# Side-chain changes at an antibody interface with a Deinococcus VOC family protein

A glutamate on a helix of the target, a VOC family protein from Deinococcus, lay where the heavy-chain and light-chain loops of an antibody Fv met. All complexes described here were computer models, and every binding outcome was predicted from them rather than measured.

Target sequence: MKYGYTALFVESVYETIDFYERAFGFERGTILESGEYGELKTGSTTLAFTARSIVKTLSDVAFEPAALHKPAPPLELGMVTDSVDADFERAVAAGAVVVKPPENKTWGRVAYVRDNNGFLIEIVSHTTG

Starting Fv: VH: EVQLQQSGPELVQPGASVKISCKTSGYSSTNLIIHWVKQSHGKSLEWIGGIVLSDGIKSYKQSFKDKATLTVDKSSSTAYMELNSLTSEDSAVYYCATTMLKYWGQGTLVTVSA VL: DILLTQSPAILSVSPGERVSFSCRASQSVDGLFHWFQQRINGSPRLLIEYASELASGIPSRFSGSGSGTDFTLTINSVESEDIADYYCQQFIQQPRTFGSGTKLEIK

Here is the predicted structure of the unmutated complex.
């Protein structure tokens, strides 16, 4: 068994992928024409998005949809970079909601934003020791 | 040391275009944003737009969207701003600056002759 | 657009005095707010980033404070080299905007 991908449940797959391209510079990967599922090219770990409408037909599972007016879901996506301030500035310019501006920690430089669906994003550089 | 070297002053006639260069050096980050800022004589600073050097994604203040065109040449680490259809109102010093406006070029004076 | 209102337009002080510069935003900027110095014939220089963090190479007599809509730049003991124009700037929302500036003069 392998951990293959994380899929976030979103209102619009196309809009979310467009946001991640503008905000973080990721290239889009496979996107189903139906708009039910799509992936980003994120390196070794696949980040994917599934339309909320199709999730209910597949699993019959109850879930709380993320939204900016709600508390962030209890997860974070870590975006590792050597350019925390530039990537934070880009994300804010694309419409990411600020949680915490760039700040030095003992383990690296870190900022926090929420994406267009309200998911928490950590923008981070780690101290290379 | 991060350095921004801008092209020299321009004296031009109304209706002409100018292209200002901003060569960057000494940065260690893989991503860089180059901003452009206008300062008319004796006045405050006005943001024109910005461009991401790595992929050319750009944004403009609405009032400059038809006046300014931002481009990059990644191979030479040079950003460009072209101003078109110049009028006397475009006479100003134009700056480039890095991410967060941390480091600034020396400025390029553009004078549009009456 | 977010309007930044700087006051006063001119500050005139003696060397060694404490001086404060005020900047008010038309809406909250959540600390995405910088202060700049511009000496005569010079390029702007970043002084304070994120409202309160001293930029690299800036003397400790400079400090920034404030949150939300009201921000203050302080020079604890003014020196003659501090003669300059001072600008506030926000970047939480495009377009980025600057205040109209405050000119510091030494008596």
């Amino acid at each position: 068994m392998k951990y293959g991908y994380t899929a976030l449940f979103v209102e619009s797959v196309y809009e979310t992928i467009d946001f991640y391209e503008r905000a973080f510079g990721f290239e889009r990967g496979t996107i189903l024409e139906s708009g039910e599922y799509g992936e980003l090219k994120t390196g070794s770990t696949t980040l994917a998005f599934t339309a909320r409408s199709i999730v209910k037909t597949l699993s019959d599972v109850a879930f709380e949809p993320a939204a900016l007016h709600k508390p962030a879901p209890p997860l974070e996506l870590g975006m590792v970079t050597d350019s925390v301030d530039a990537d934070f500035e880009r994300a804010v310019a694309a419409g990411a909601v600020v949680v915490k501006p760039p700040e030095n920690k003992t383990w690296g430089r870190v900022a926090y934003v929420r994406d267009n669906n309200g998911f928490l994003i950590e923008i981070v550089s780690h101290t290379t020791g | 040391e991060v350095q921004l070297q801008q092209s020299g002053p321009e004296l031009v006639q109304p209706g002409a275009s100018v292209k200002i260069s901003c060569k960057t050096s000494g940065y260690s980050s893989t991503n860089l944003i180059i901003h452009w800022v206008k300062q008319s004589h004796g006045k405050s600073l006005e943001w024109i737009g910005g461009i991401v050097l790595s992929d050319g994604i750009k944004s403009y203040k609405q009032s400059f969207k038809d006046k300014a065109t931002l481009t990059v040449d990644k191979s030479s680490s040079t950003a460009y701003m072209e101003l078109n259809s110049l009028t006397s109102e475009d006479s100003a010093v134009y700056y480039c600056a890095t991410t967060m406006l941390k480091y600034w070029g020396q400025g390029t004076l553009v004078t549009v002759s009456a | 657009d977010i309007l930044l209102t700087q006051s006063p337009a001119i500050l005139s002080v003696s060397p060694g005095e404490r001086v404060s510069f005020s900047c008010r935003a038309s809406q909250s900027v959540d600390g995405l707010f910088h202060w700049f110095q511009q000496r005569i014939n010079g390029s702007p220089r970043l002084l304070i980033e994120y409202a309160s963090e001293l930029a690299s190479g800036i003397p400790s007599r400079f400090s920034g404070s404030g949150s939300g809509t009201d921000f203050t730049l302080t020079i604890n003991s003014v020196e003659s080299e501090d003669i300059a124009d001072y600008y506030c700037q926000q970047f939480i929302q495009q377009p980025r905007t600057f205040g109209s500036g405050t000119k510091l003069e030494i008596k």

Numbering is sequential along each chain, and residues without a heavy-chain or light-chain label belong to the target. The glutamate, Glu89, formed a salt bridge with light-chain Arg96 and hydrogen bonds with heavy-chain His35 and the backbone of heavy-chain Met100. Each design was built on and compared with the reference, meaning the best design up to that point.

## Arg90 and the proline loop

The first design carried heavy-chain D55H in CDR-H2, where the aspartate had formed a salt bridge with Arg90. Once D55H was introduced, the Fv became a far weaker predicted binder. No reliable pose emerged for the complex. Histidine is mostly uncharged and presumably could not stand in for a carboxylate opposite arginine.

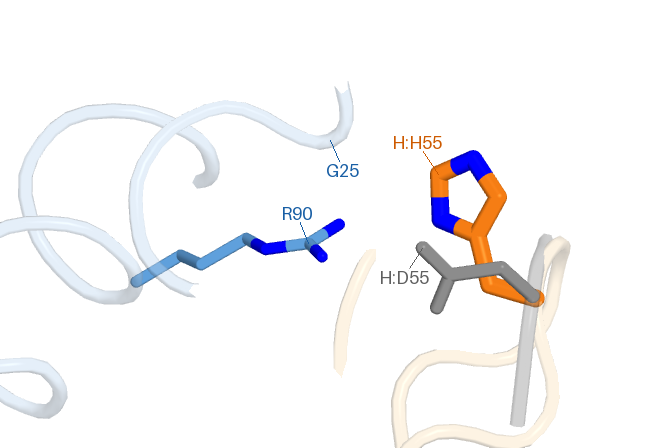
Heavy-chain D55H is overlaid on the reference pose near target Gly25 and Arg90, with the old side chain gray, the new one orange and target residues blue. Dashes in these pictures mark polar contacts in a single prediction; the text counts only contacts that most of the models share.

Heavy-chain D55S replaced the same partner of Arg90 with a small polar residue. Predicted affinity for this variant went down sharply. Its placement on the target was uncertain, but the result suggested that a hydroxyl was no substitute for a negative charge.

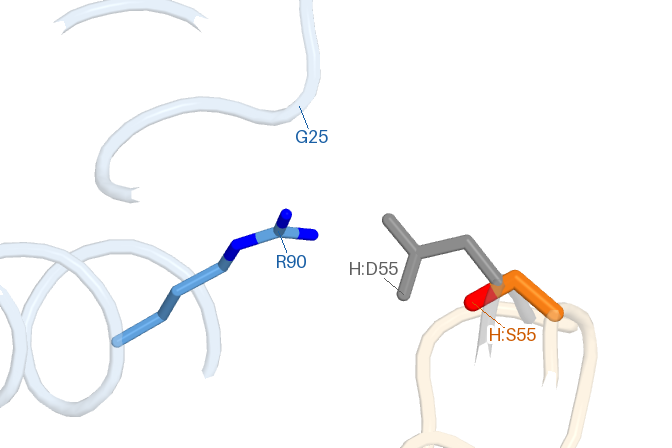
Heavy-chain D55S is overlaid on the reference pose near target Gly25 and Arg90.

Light-chain Y50S removed a CDR-L2 tyrosine that had hydrogen-bonded to Asp85 and rested against the loop residues Pro101 and Pro102. With this mutation, computed affinity held, and the reference was retained. The serine only grazed Pro101, while light-chain Ile92 met Val98 and light-chain Leu32 left Val92. The tyrosine's contacts appeared dispensable, or were offset by this repacking.

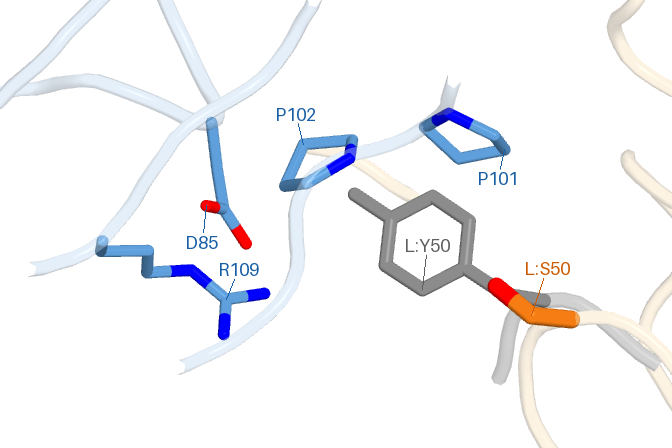
Light-chain Y50S is shown with target Asp85, Pro101, Pro102 and Arg109.

## The Asp82 loop and the adjoining helix

Heavy-chain T30K altered a CDR-H1 threonine that had hydrogen-bonded to Asp82 through its side chain, and to Asp82 and Ser83 through its backbone. What T30K did was reduce predicted binding. The lysine found no stable partner, and heavy-chain Ile33 and heavy-chain Thr99 lost contact with Ala86 and Asp85, respectively. Although lysine complements aspartate in charge, this loop probably needed the close fit of a short side chain.

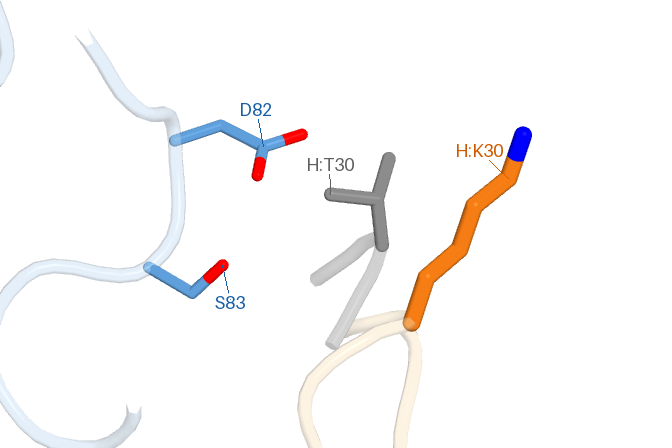
Heavy-chain T30K is shown with target Asp82 and Ser83.

Heavy-chain M100Y changed the CDR-H3 methionine that had lain against Asp85 and Glu89. Relative to the reference, M100Y was predicted to be detrimental to binding. The tyrosine kept the backbone hydrogen bond to Glu89 and sat against Phe88 and Glu89. Nearby heavy-chain residues gained contacts with Ser83, Glu89 and Arg90, but packing was lost at Ala86, Val92 and Ala93. The rigid ring may have shifted the Fv on the helix.

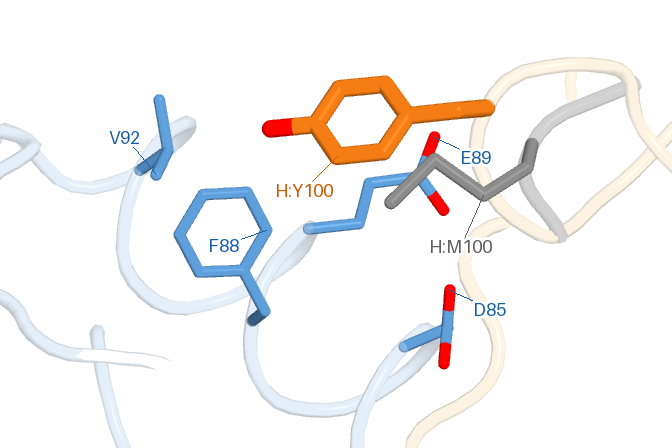
Heavy-chain M100Y is shown with target Asp85, Phe88, Glu89 and Val92.

Heavy-chain D55G removed the side chain that had paired with Arg90. With D55G in place, the Fv became a much weaker binder in the predictions. No dependable bound arrangement was found. As with histidine and serine, the missing salt bridge was the simplest explanation.

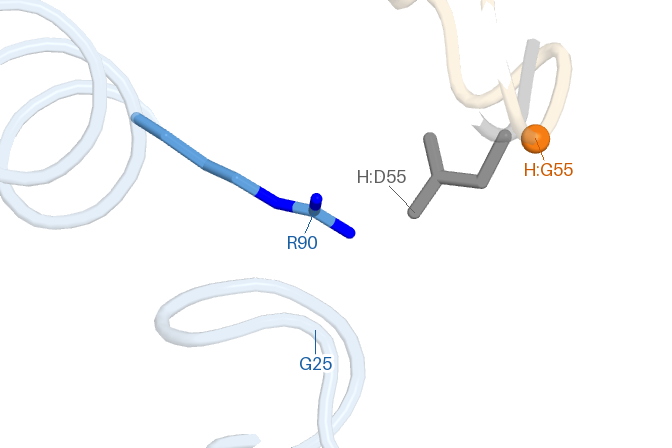
Heavy-chain D55G is shown with target Gly25 and Arg90.

## CDR-L3 and the end of the helix

Light-chain Q94R replaced a glutamine that had rested on Ala93. Predicted affinity for the Q94R variant went down. The arginine hydrogen-bonded to the Ala93 backbone, and heavy-chain Asn31 to Arg90. However, packing was lost at Ala86 and Val92, and heavy-chain Lys102 approached the like-charged Arg109. These costs plausibly outweighed the new hydrogen bonds.

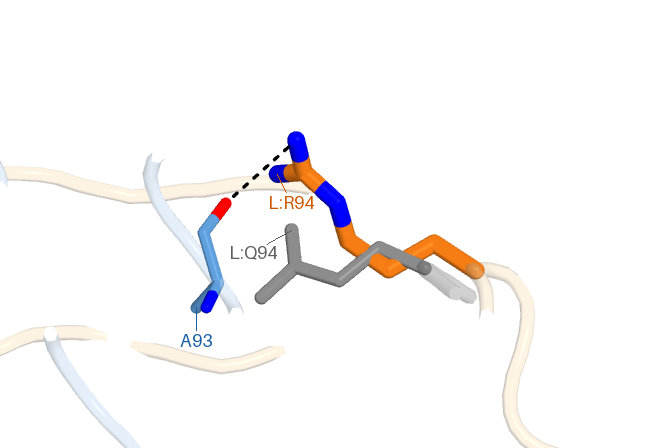
Light-chain Q94R is shown with target Ala93.

Light-chain F91W enlarged a ring that had only brushed Phe88 and Val92. As a result of F91W, modelled affinity decreased. The tryptophan pressed against Phe88, Glu89 and Val92, and gains elsewhere included a salt bridge from light-chain Glu53 to Arg109. Yet heavy-chain packing at Asp85 and Ala86 diminished, suggesting that extra bulk at one part of the helix loosened the fit at another.

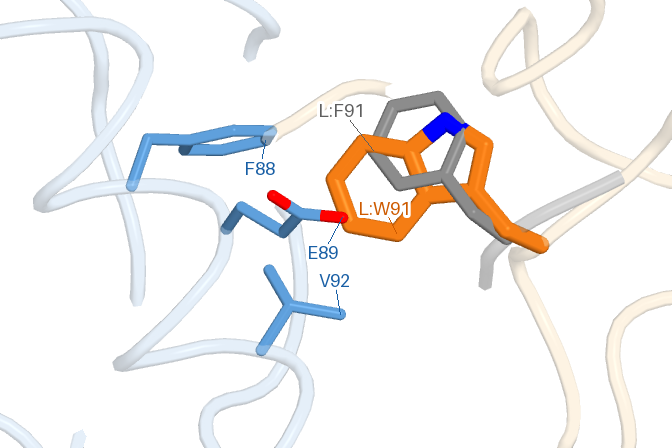
Light-chain F91W is shown with target Phe88, Glu89 and Val92.

## Around Asp85 and Arg109

Heavy-chain K102R exchanged a CDR-H3 lysine that had made no lasting contact with the target. Its effect was to boost predicted binding, and this design became the reference. The arginine formed a salt bridge with Asp85, although it lay near the positive Arg109 and light-chain Leu32 lost contact with Pro101. Since the charge was unchanged, the reach and hydrogen-bonding geometry of the guanidinium group probably accounted for the gain.

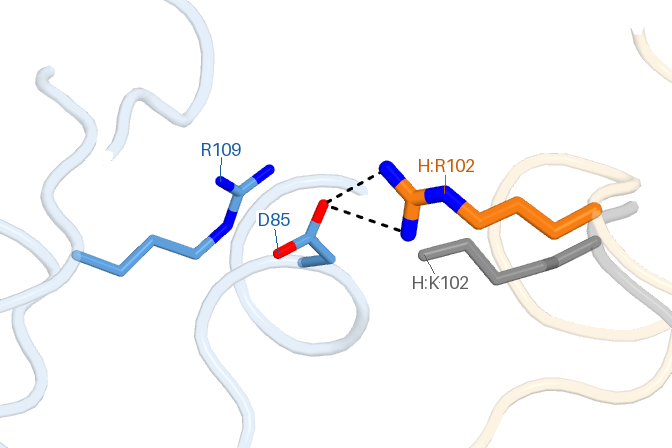
Heavy-chain K102R is shown with target Asp85 and Arg109.

On that background, light-chain E53R reversed the charge of a CDR-L2 residue with no consistent target partner. E53R was predicted to be about neutral for binding and was not carried forward. The arginine hydrogen-bonded to the Pro102 backbone and lay against Glu103, but repulsion from nearby Arg109 may have cancelled any benefit.

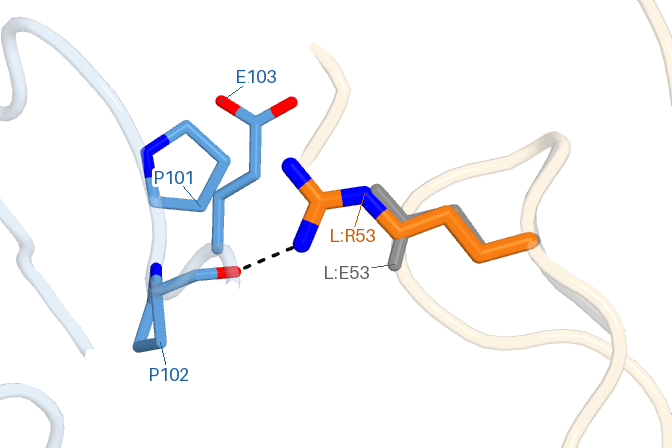
Light-chain E53R is shown with target Pro101, Pro102 and Glu103.

## The helix from Asp85 to Val92

Heavy-chain V52I lengthened a CDR-H2 valine that had leaned on Arg90. Once V52I was introduced, the Fv was predicted to bind neither more tightly nor more weakly, so valine was kept. The isoleucine also touched Arg90, and its extra carbon apparently found nothing further to engage.

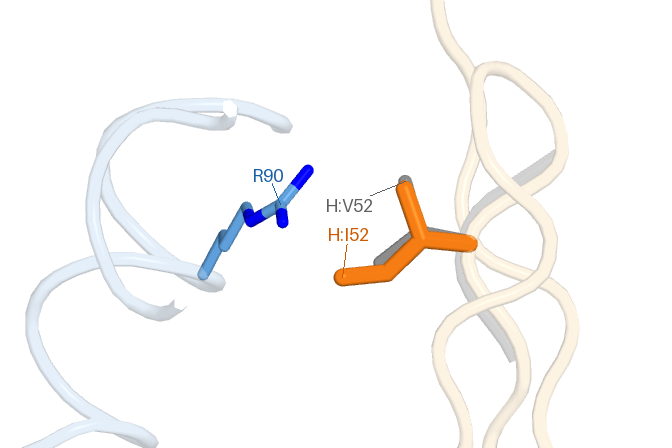
Heavy-chain V52I is shown with target Arg90.

Heavy-chain T99R replaced a CDR-H3 threonine seated against Asp85 and Ala86. Predicted affinity for this variant fell steeply. The arginine scarcely reached Glu89. Although heavy-chain Asn31 gained a hydrogen bond to Arg90, heavy-chain Ser29 parted from Ser83 and heavy-chain Thr30 lost its bonds to Asp82. Despite the acidic surroundings, arginine was probably too large for this space and displaced CDR-H1.

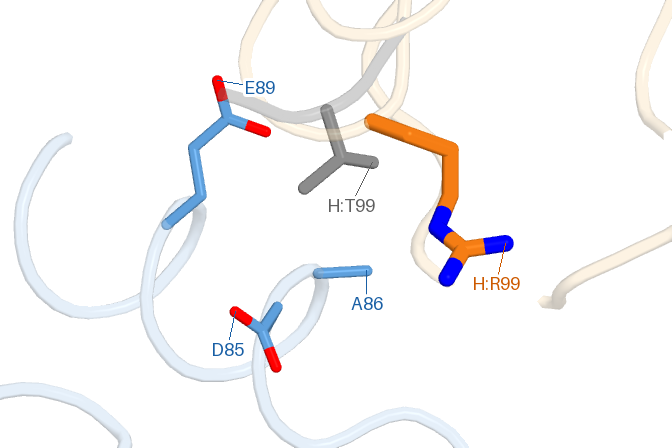
Heavy-chain T99R is shown with target Asp85, Ala86 and Glu89.

Heavy-chain D55Y put an aromatic ring in place of the aspartate bridged to Arg90. As a result, computed affinity decreased greatly. The pose was too uncertain for contacts to be assigned. Small and large replacements had fared alike, which pointed to loss of the carboxylate rather than to size.

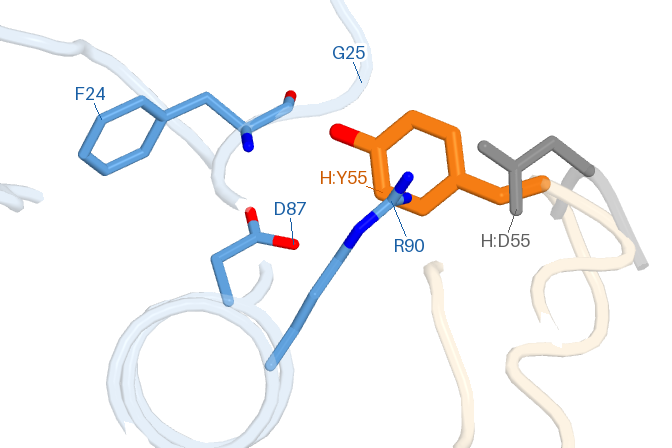
Heavy-chain D55Y is overlaid on the reference pose near target Phe24, Gly25, Asp87 and Arg90.

Light-chain F91L substituted a smaller hydrophobic residue for the phenylalanine that had skimmed Phe88 and Val92. F91L essentially left predicted binding as it was and was not adopted. The leucine made marginal contact with Glu89 and Val92, while light-chain Ile92 reached Val98 and light-chain Leu32 lost Val92. This position seemed to tolerate a smaller side chain more readily than a larger one.

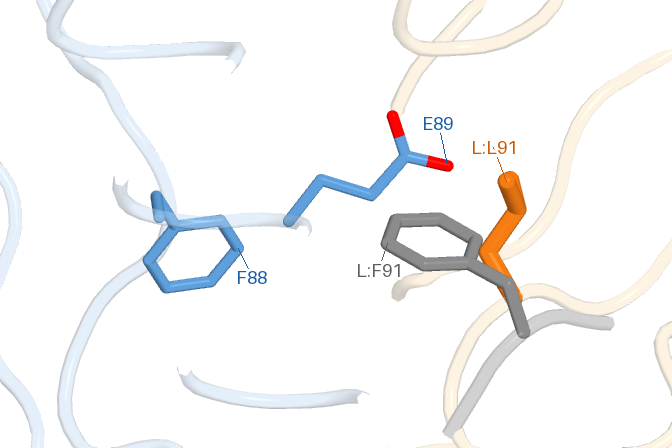
Light-chain F91L is shown with target Phe88 and Glu89.

Heavy-chain I57F changed a CDR-H2 isoleucine that had only light contact with Arg90 in the current reference. I57F was predicted to be beneficial for binding, and it was carried forward. The phenylalanine lay against both Arg22 and Arg90. Aromatic faces pair well with arginine, so broader packing, perhaps with cation–π attraction, was the likely cause.

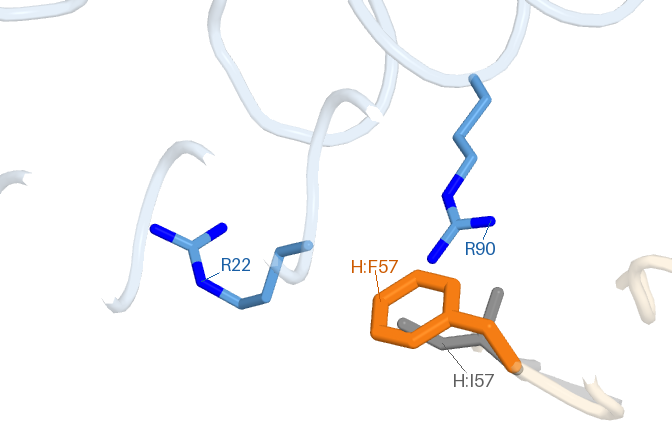
Heavy-chain I57F is shown with target Arg22 and Arg90.

## The whole interface

The best design combined heavy-chain K102R and heavy-chain I57F. It was predicted to bind far better than the starting Fv, and its interface was modelled with confidence.

Final Fv: VH: EVQLQQSGPELVQPGASVKISCKTSGYSSTNLIIHWVKQSHGKSLEWIGGIVLSDGFKSYKQSFKDKATLTVDKSSSTAYMELNSLTSEDSAVYYCATTMLRYWGQGTLVTVSA VL: DILLTQSPAILSVSPGERVSFSCRASQSVDGLFHWFQQRINGSPRLLIEYASELASGIPSRFSGSGSGTDFTLTINSVESEDIADYYCQQFIQQPRTFGSGTKLEIK

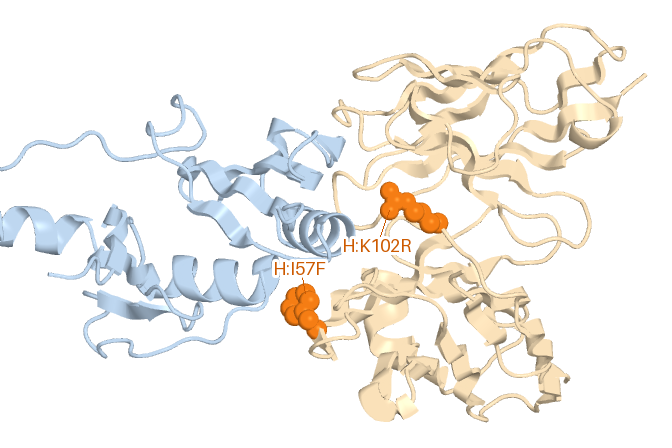
The final complex is shown with the target pale blue, the Fv pale orange and the side chains of heavy-chain I57F and K102R as orange spheres.

The predictions favored a binder that matched the charges along the target helix without crowding it. The clearest preference was for aspartate at heavy-chain 55, opposite Arg90. Arginine at heavy-chain 102 suited Asp85, and phenylalanine at heavy-chain 57 suited Arg22 and Arg90. Compact threonines were preferred at heavy-chain 30, beside Asp82, and heavy-chain 99, against Asp85 and Ala86, as was flexible methionine at heavy-chain 100. Heavy-chain His35 and light-chain Arg96 held Glu89 in the models, though neither was varied.

The predictions disfavored uncharged replacements at heavy-chain 55, long basic side chains at heavy-chain 30, heavy-chain 99 and light-chain 94, and added aromatic bulk at heavy-chain 100 and light-chain 91. Heavy-chain 52, light-chain 50 and light-chain 53 tolerated the mutations tried. Overall, new contacts were favored only where the existing fit against the helix and the Asp82 loop was preserved.